The target is a bacterial MerR family transcriptional regulator.

Target sequence: MRGEHSIPAEIIDDSFELSLLELCRCCAVRAEVVIGMVDEGVIEPRGRSEADWRFDGLMLRRVEIALKLQRDLRINLAGAALALDLMDELARLREKLHRLGDDAC

Starting binder sequence: SLSVEELAVIFRFVREHGEEYAGKSKEEAIAAFRRYYEENPPEEIEDEEEIERWRLLEEDILIRNPQ

The predicted pose of the binder on its target:
């Protein structure tokens, strides 16, 4: 068996927890990148400091999306964080509306 | 899930106004975006190259996104 343990080796759901190091391995990034995302509010892990941080699968996915936004749209981290917040807000508004004002067909 | 047109509006706002709202509260940024959205509603994208870029990004962002 390879030592690769990104997602397939662990079931990702709301109950599993990753350390900072484990999250970095899953996303193939250095800790500074993840720390920056915490600082910008992209993710909010439990724990008081880097050594105690625990991340779940939703945060892992959010890191992956933020990296993709920065790379593909050439926006900085603050912009990616803002974009994610706006995506969340728009999705929540659509969920609360039974009827869409546009052509939902 | 969000359409490609809706994503385009979000990212346009971020690129045009993101620096204005850097360091501001989430509530302020969302309120500004809502006003921007009303003035700049999603429009059908006709540029084939732009559509392809958004489709590729949409697949990466929204793929395997169950309820």
């Amino acid at each position: 068996m390879r030592g690769e343990h990104s997602i397939p080796a662990e079931i990702i759901d709301d109950s599993f927890e990753l350390s900072l190091l484990e999250l970095c391995r899953c996303c193939a990034v250095r800790a500074e990148v993840v720390i920056g995302m915490v600082d910008e509010g992209v993710i909010e892990p439990r724990g008081r400091s880097e050594a105690d941080w625990r991340f779940d699968g939703l945060m892992l996915r959010r890191v992956e999306i933020a990296l993709k936004l920065q790379r593909d749209l050439r926006i900085n981290l603050a912009g990616a964080a803002l974009a994610l917040d706006l995506m969340d807000e728009l999705a929540r508004l659509r969920e609360k509306l039974h009827r869409l004002g546009d052509d939902a067909c | 899930s969000l359409s490609v047109e809706e994503l385009a509006v979000i990212f346009r706002f971020v690129r045009e106004h993101g620096e204005e709202y850097a360091g501001k509260s989430k509530e302020e940024a969302i309120a500004a975006f809502r006003r921007y959205y009303e003035e700049n509603p999603p429009e059908e994208i006709e540029d084939e190259e732009e559509i392809e870029r958004w489709r590729l990004l949409e697949e990466d962002i929204l793929i395997r996104n169950p309820q």

All structures and binding outcomes described here are computed, not measured.

## Variant 1: E6D

E6D, in the binder's first helix, is predicted to be neutral. E6 lies against the target's L90 and R94 and forms a salt bridge with R94. The shorter aspartate keeps the bridge and the L90 contact, though the backbone of binder S1 loses its hydrogen bond to R94. The starting design remains the current lead.

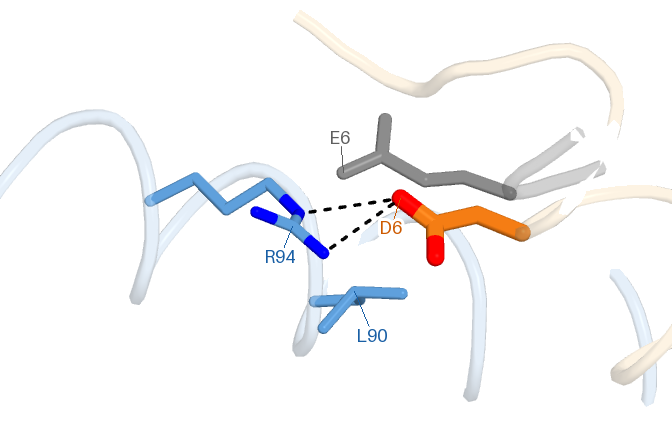
E6D beside target L90 and R94, with the old side chain in gray, the new one in orange and target residues in blue. Dashes in these pictures mark polar contacts in a single prediction; the text goes by what most predictions agree on, which may be fewer bonds.

## Variant 2: F13K

Predicted binding is much weaker with F13K. In the first helix, F13 rests against the target's L86, a pairing of two hydrophobic side chains. With lysine, the binder cannot be placed reliably, so the new contacts are unknown. A flexible, charged group is probably a poor substitute for the ring at this nonpolar spot.

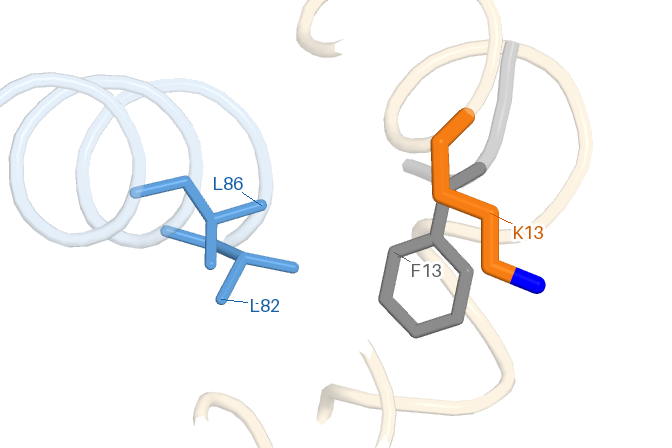
F13K with target L82 and L86.

## Variant 3: I61V

I61V, in the binder's C-terminal loop, leaves predicted binding essentially unchanged. Isoleucine reaches both I65 and M87 of the target, while valine, one carbon smaller, reaches only I65. Losing M87 appears to cost little in this setting, and the current lead stays.

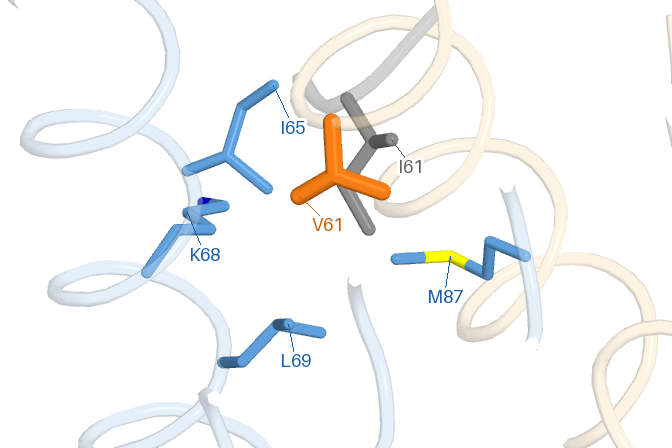
I61V among target I65, K68, L69 and M87.

## Variant 4: V14H

V14H is predicted to be strongly deleterious. From the first helix, V14 fits against the target's G79, L82 and A83, where the small glycine and alanine allow a close approach. The histidine variant yields no trustworthy model of the complex. Its larger, more polar ring plausibly fails to fit this snug site.

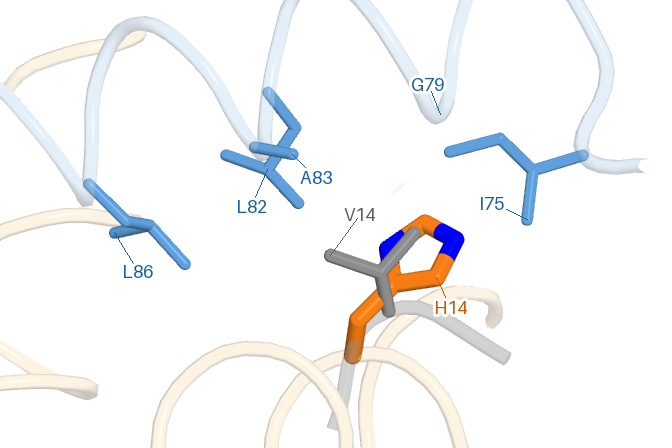
V14H with target I75, G79, L82, A83 and L86.

## Variant 5: Y37L

In the binder's second helix, Y37L is predicted to be neutral. Tyrosine leans on the target's L90, whereas leucine only grazes it. Binder L2, E6 and I10 also contact L90 in the current lead, which may explain why a looser contact from position 37 is tolerated.

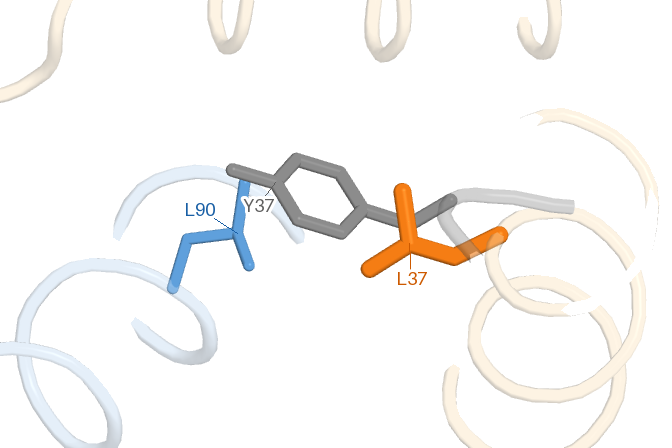
Y37L next to target L90.

## Variant 6: R64Q

Predicted binding holds steady with R64Q, near the binder's C terminus. The arginine has only a glancing contact with the target's R61, while glutamine settles against R61 and I65. Removing a positive charge near a target arginine might seem helpful, but neither that nor the added contact brings a clear gain.

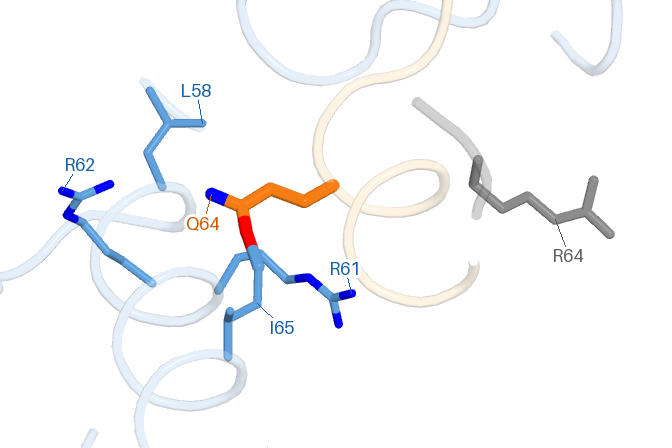
R64Q with target L58, R61, R62 and I65, the old binder superimposed on the new pose.

## Variant 7: E6S

E6S makes no real difference to predicted binding. Serine gives up the salt bridge to target R94 and the contact with L90, but still forms a hydrogen bond with R94. Elsewhere, binder R15 gains a hydrogen bond to the backbone of target L73. In this design, a negative charge at position 6 seems dispensable.

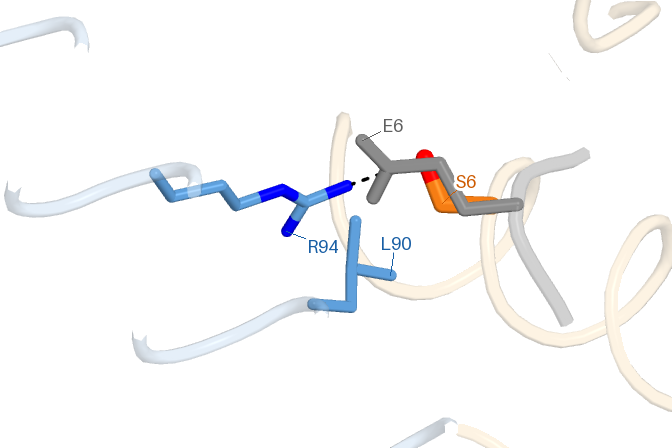
E6S beside target L90 and R94.

## Variant 8: R64D

Reversing a charge with R64D is also predicted to be neutral. Where arginine brushes the target's R61, aspartate makes no lasting contact with the target. Positive, uncharged and negative side chains all fare alike, suggesting that this loop position contributes little.

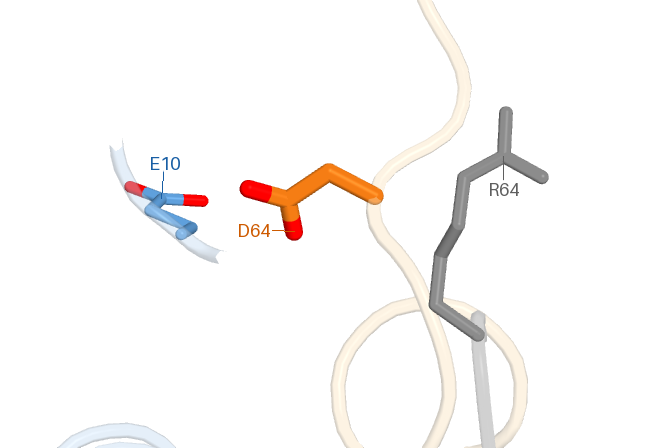
R64D and target E10, with the old binder overlaid on the new pose.

## Variant 9: K26Y

K26Y weakens predicted binding sharply. In the second helix, K26 lies along the target's D85 and forms a salt bridge with it. The tyrosine variant has no dependable binding pose. The cause could be the lost charge, the bulky ring beside the target's acidic D85 and E89, or both.

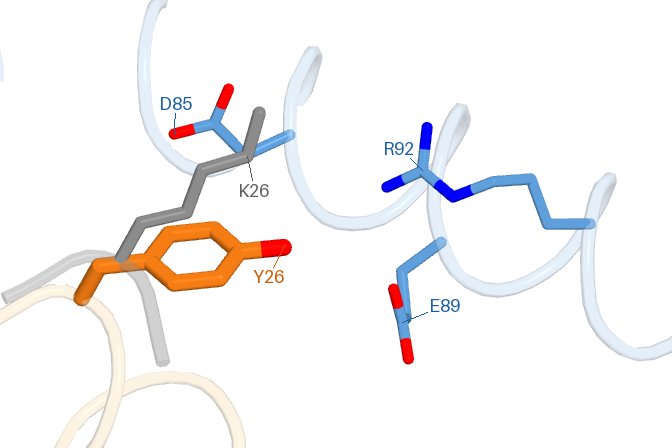
K26Y with target D85, E89 and R92.

## Variant 10: Y37F

Removing a hydroxyl group through Y37F is predicted to be neutral. Like leucine before it, phenylalanine makes only marginal contact with the target's L90. The backbone of binder D60 also gains a hydrogen bond to target R61, without evident benefit. The starting design is still the current lead.

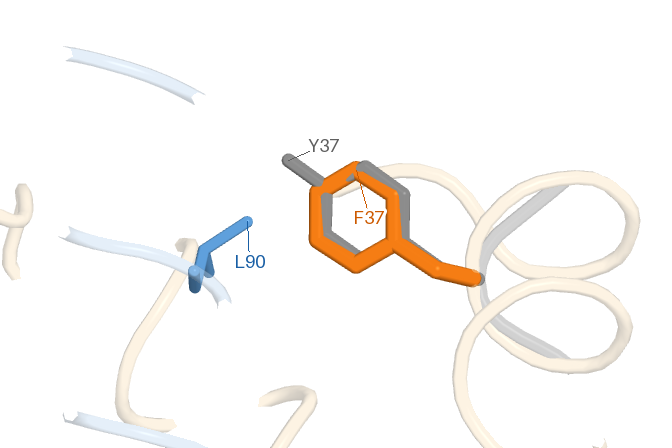
Y37F next to target L90.

## Variant 11: A22E

A22E, in the loop between the binder's first two helices, is predicted to be beneficial. Alanine has no consistent contact with the target. The longer glutamate forms a hydrogen bond with the target's N76 and rests against A78. The gain probably comes from extending the interface to this target loop and the start of the following helix. This variant becomes the current lead.

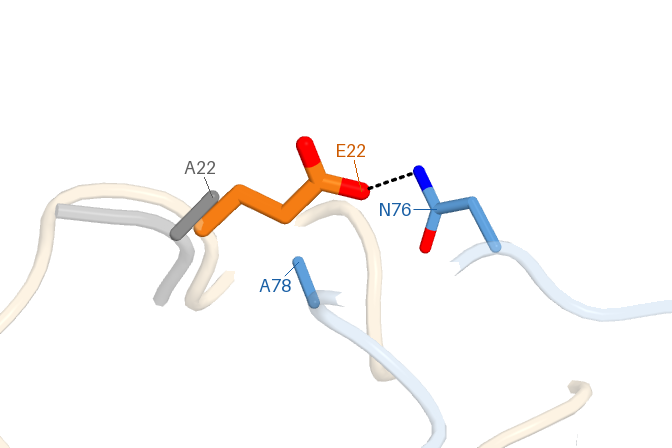
A22E with target N76 and A78.

## Variant 12: I30Q

Adding I30Q has a neutral predicted effect. In the second helix, I30 contacts the target's E89. Glutamine keeps that contact and adds a hydrogen bond to target D85. A polar side chain suits this acidic surface, but a new hydrogen bond can simply replace one made with water. The mutation is not carried forward.

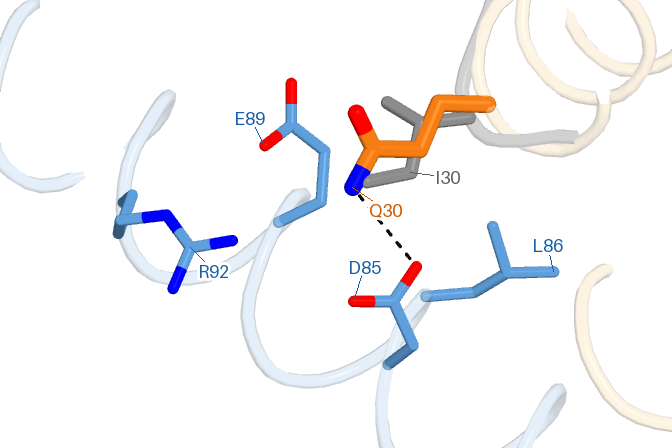
I30Q with target D85, L86, E89 and R92.

## Variant 13: L2V

Predicted binding is weaker with L2V. From the binder's N-terminal loop, leucine spans the target's M87 and L90, while valine keeps only L90. Both side chains are hydrophobic, so the likely problem is reach: the shorter one covers less of this nonpolar patch.

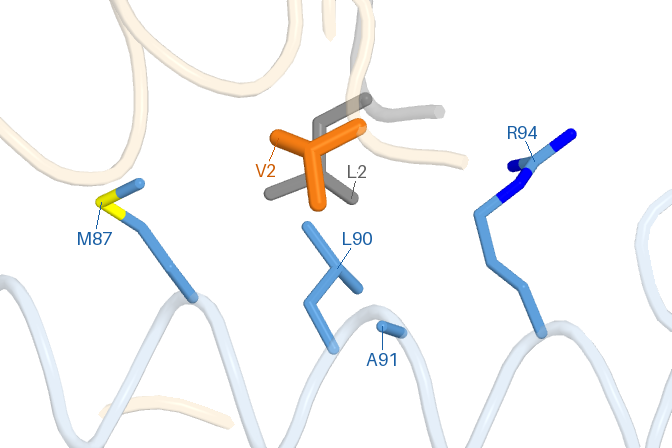
L2V with target M87, L90, A91 and R94.

## Variant 14: A29D

A29D, in the second helix, is predicted to be deleterious. Alanine sits at the fringe of the target's L82 and L86, and aspartate presses against L82. Binder Y21 and L57 gain contacts with target L82 and L73, respectively, but binder E22 loses its hold on N76 and A78. Placing a charge against leucine and dislodging E22 may both contribute.

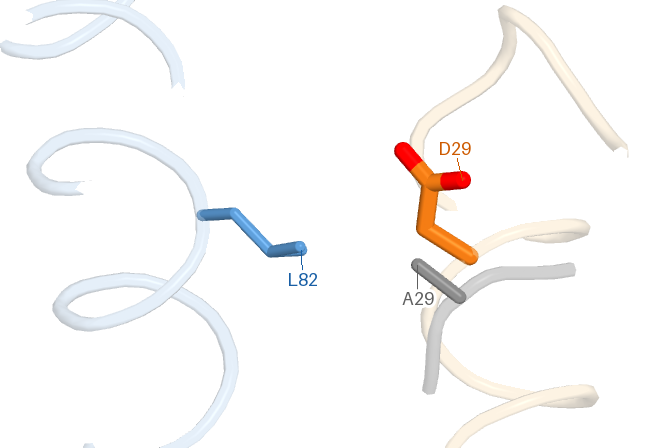
A29D beside target L82.

## Variant 15: I61V with E22 present

Made on the current lead, which now carries A22E, I61V is predicted to be beneficial. I61 contacts the target's I65 and M87, but V61 has no persistent target contact, and the binder shifts its pose. In its third helix, the backbone of R53 gains a hydrogen bond to target K68, and W54 gains contacts with K68 and D72. Binder D60 moves off K68.

The benefit thus seems to come from the repositioned helix. The same mutation is neutral in the starting design, so its effect depends on the surrounding sequence. This variant, with A22E and I61V, becomes the current lead.

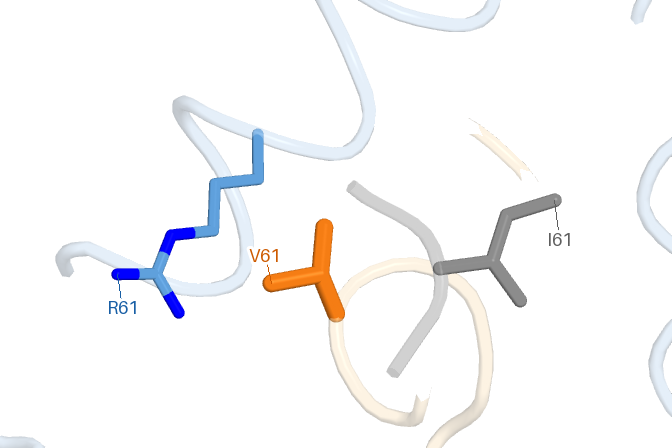
I61V and target R61, with the old binder superimposed on the new pose.

## Variant 16: E6D with E22 and V61 present

On this lead, E6D gives weaker predicted binding. Aspartate keeps both the contact with target L90 and the salt bridge to R94, and binder Y37 gains a hydrogen bond to R94. The local contacts therefore do not explain the decline. Farther away, binder R53 and W54 both disengage from target K68. The starting design lacks those K68 contacts, which may be why it tolerates the same mutation.

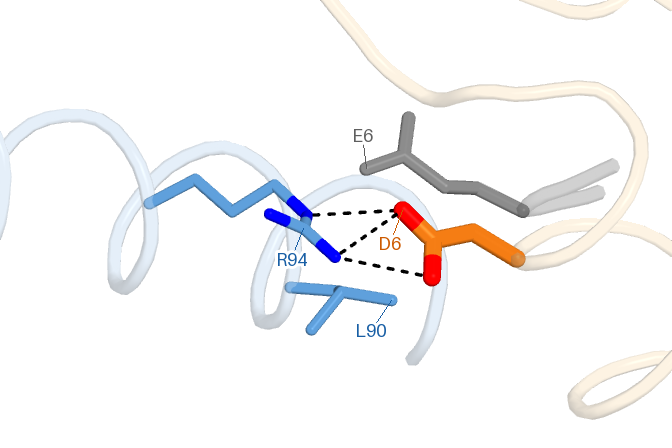
E6D beside target L90 and R94.

## Variant 17: V14I

The conservative mutation V14I is predicted to be strongly deleterious. Isoleucine touches the same target residues as valine, G79, L82 and A83, but the pose changes. Binder F11, L57 and D60 gain contacts with target I75, L73 and K68, respectively. Meanwhile, binder R15 leaves L73, and R53 and W54 leave K68. Together with V14H, this suggests a site with little room for anything larger than valine, even a hydrophobic residue.

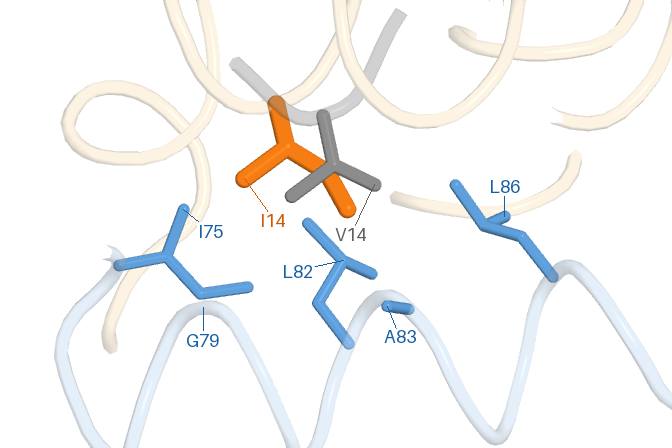
V14I with target I75, G79, L82, A83 and L86.

## Variant 18: L57F

L57F, in the third helix, makes predicted binding far weaker. Leucine contacts the target's I65, whereas phenylalanine lies against K68 and L69. Binder D60 forms a salt bridge with K68 and V61 reaches I65, but binder R53 and W54 lose K68 and R15 loses L73. The bulkier ring appears to disrupt the seating of this helix, and the new contacts do not compensate.

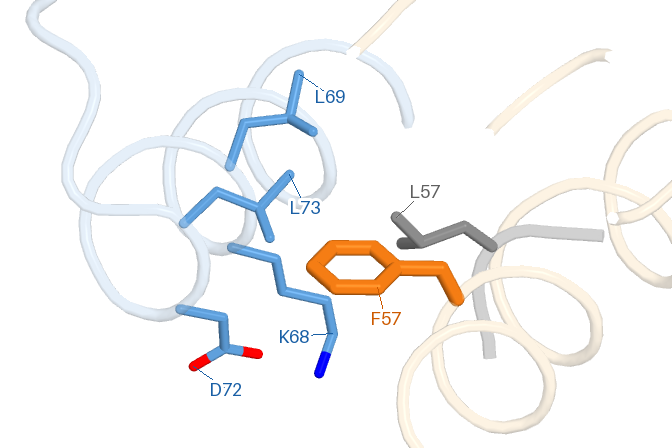
L57F with target K68, L69, D72 and L73, the old binder overlaid on the new pose.

## Variant 19: R53L

A large drop in predicted binding follows R53L, also in the third helix. R53 forms a hydrogen bond to target K68 through its backbone, while leucine instead lies against D72 and L73. Binder W54 loses K68 and D72, and R15 loses L73. Leucine has the same backbone groups, so the hydrogen bond is probably lost indirectly, as the new side chain alters how the helix meets the target.

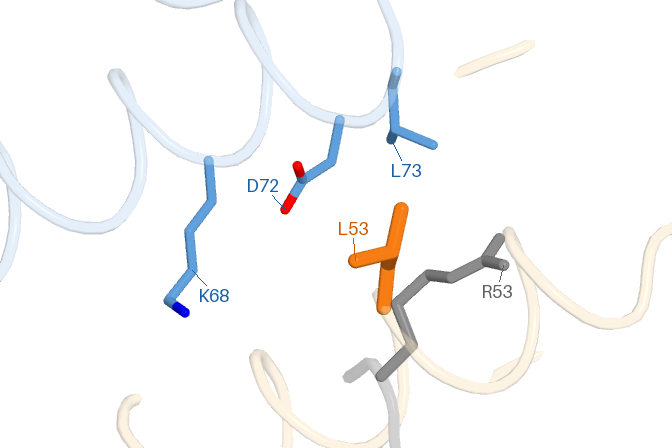
R53L with target K68, D72 and L73.

## What the predictions favor

The best design overall is variant 15, carrying A22E and I61V. Its predicted binding is much stronger than that of the starting design, and its interface is modelled with confidence.

Final binder sequence: SLSVEELAVIFRFVREHGEEYEGKSKEEAIAAFRRYYEENPPEEIEDEEEIERWRLLEEDVLIRNPQ

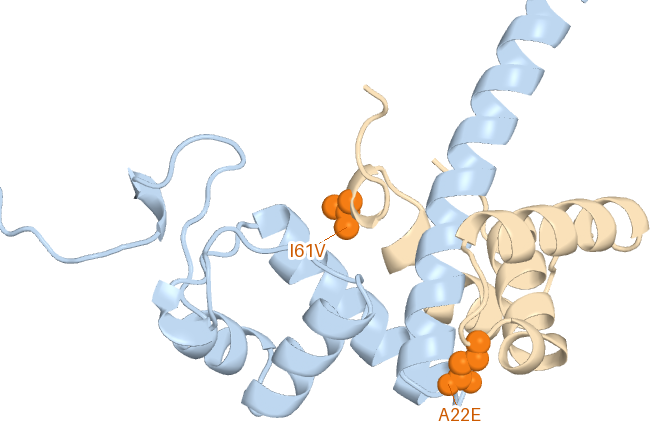
The final complex, with the target in pale blue, the binder in pale orange and the side chains that differ from the start as orange spheres.

The predictions favor a hydrophobic core against the target's helix from G79 to L90. Binder L2, L7, I10, F11, F13, V14 and F33 supply it, although L7, I10, F11 and F33 are untested by mutation. Position 2 favors the reach of leucine, position 13 an aromatic ring over lysine, and position 14 the compact valine.

At the edge of this core, the models favor glutamate at binder position 22, near target N76 and A78, and lysine at 26, beside D85. In the final model, E22 touches A78 and K26 touches D85, though their earlier hydrogen bond and salt bridge are not evident. Glutamate remains the preferred partner for target R94 at position 6. Positions 30, 37 and 64 tolerate the substitutions tried in earlier leads.

The binder's third helix is predicted to do best with R53 and W54 engaging target K68, W54 also covering L69, D72 and L73, L57 against I65, and the smaller valine in the following loop at 61. Every variant that loses the R53 and W54 contacts with K68 has weaker predicted binding, even when it gains others. The predictions argue against extra bulk at binder positions 14 and 57, a shorter side chain at 2, charge at 13 or 29, tyrosine at 26 and leucine at 53.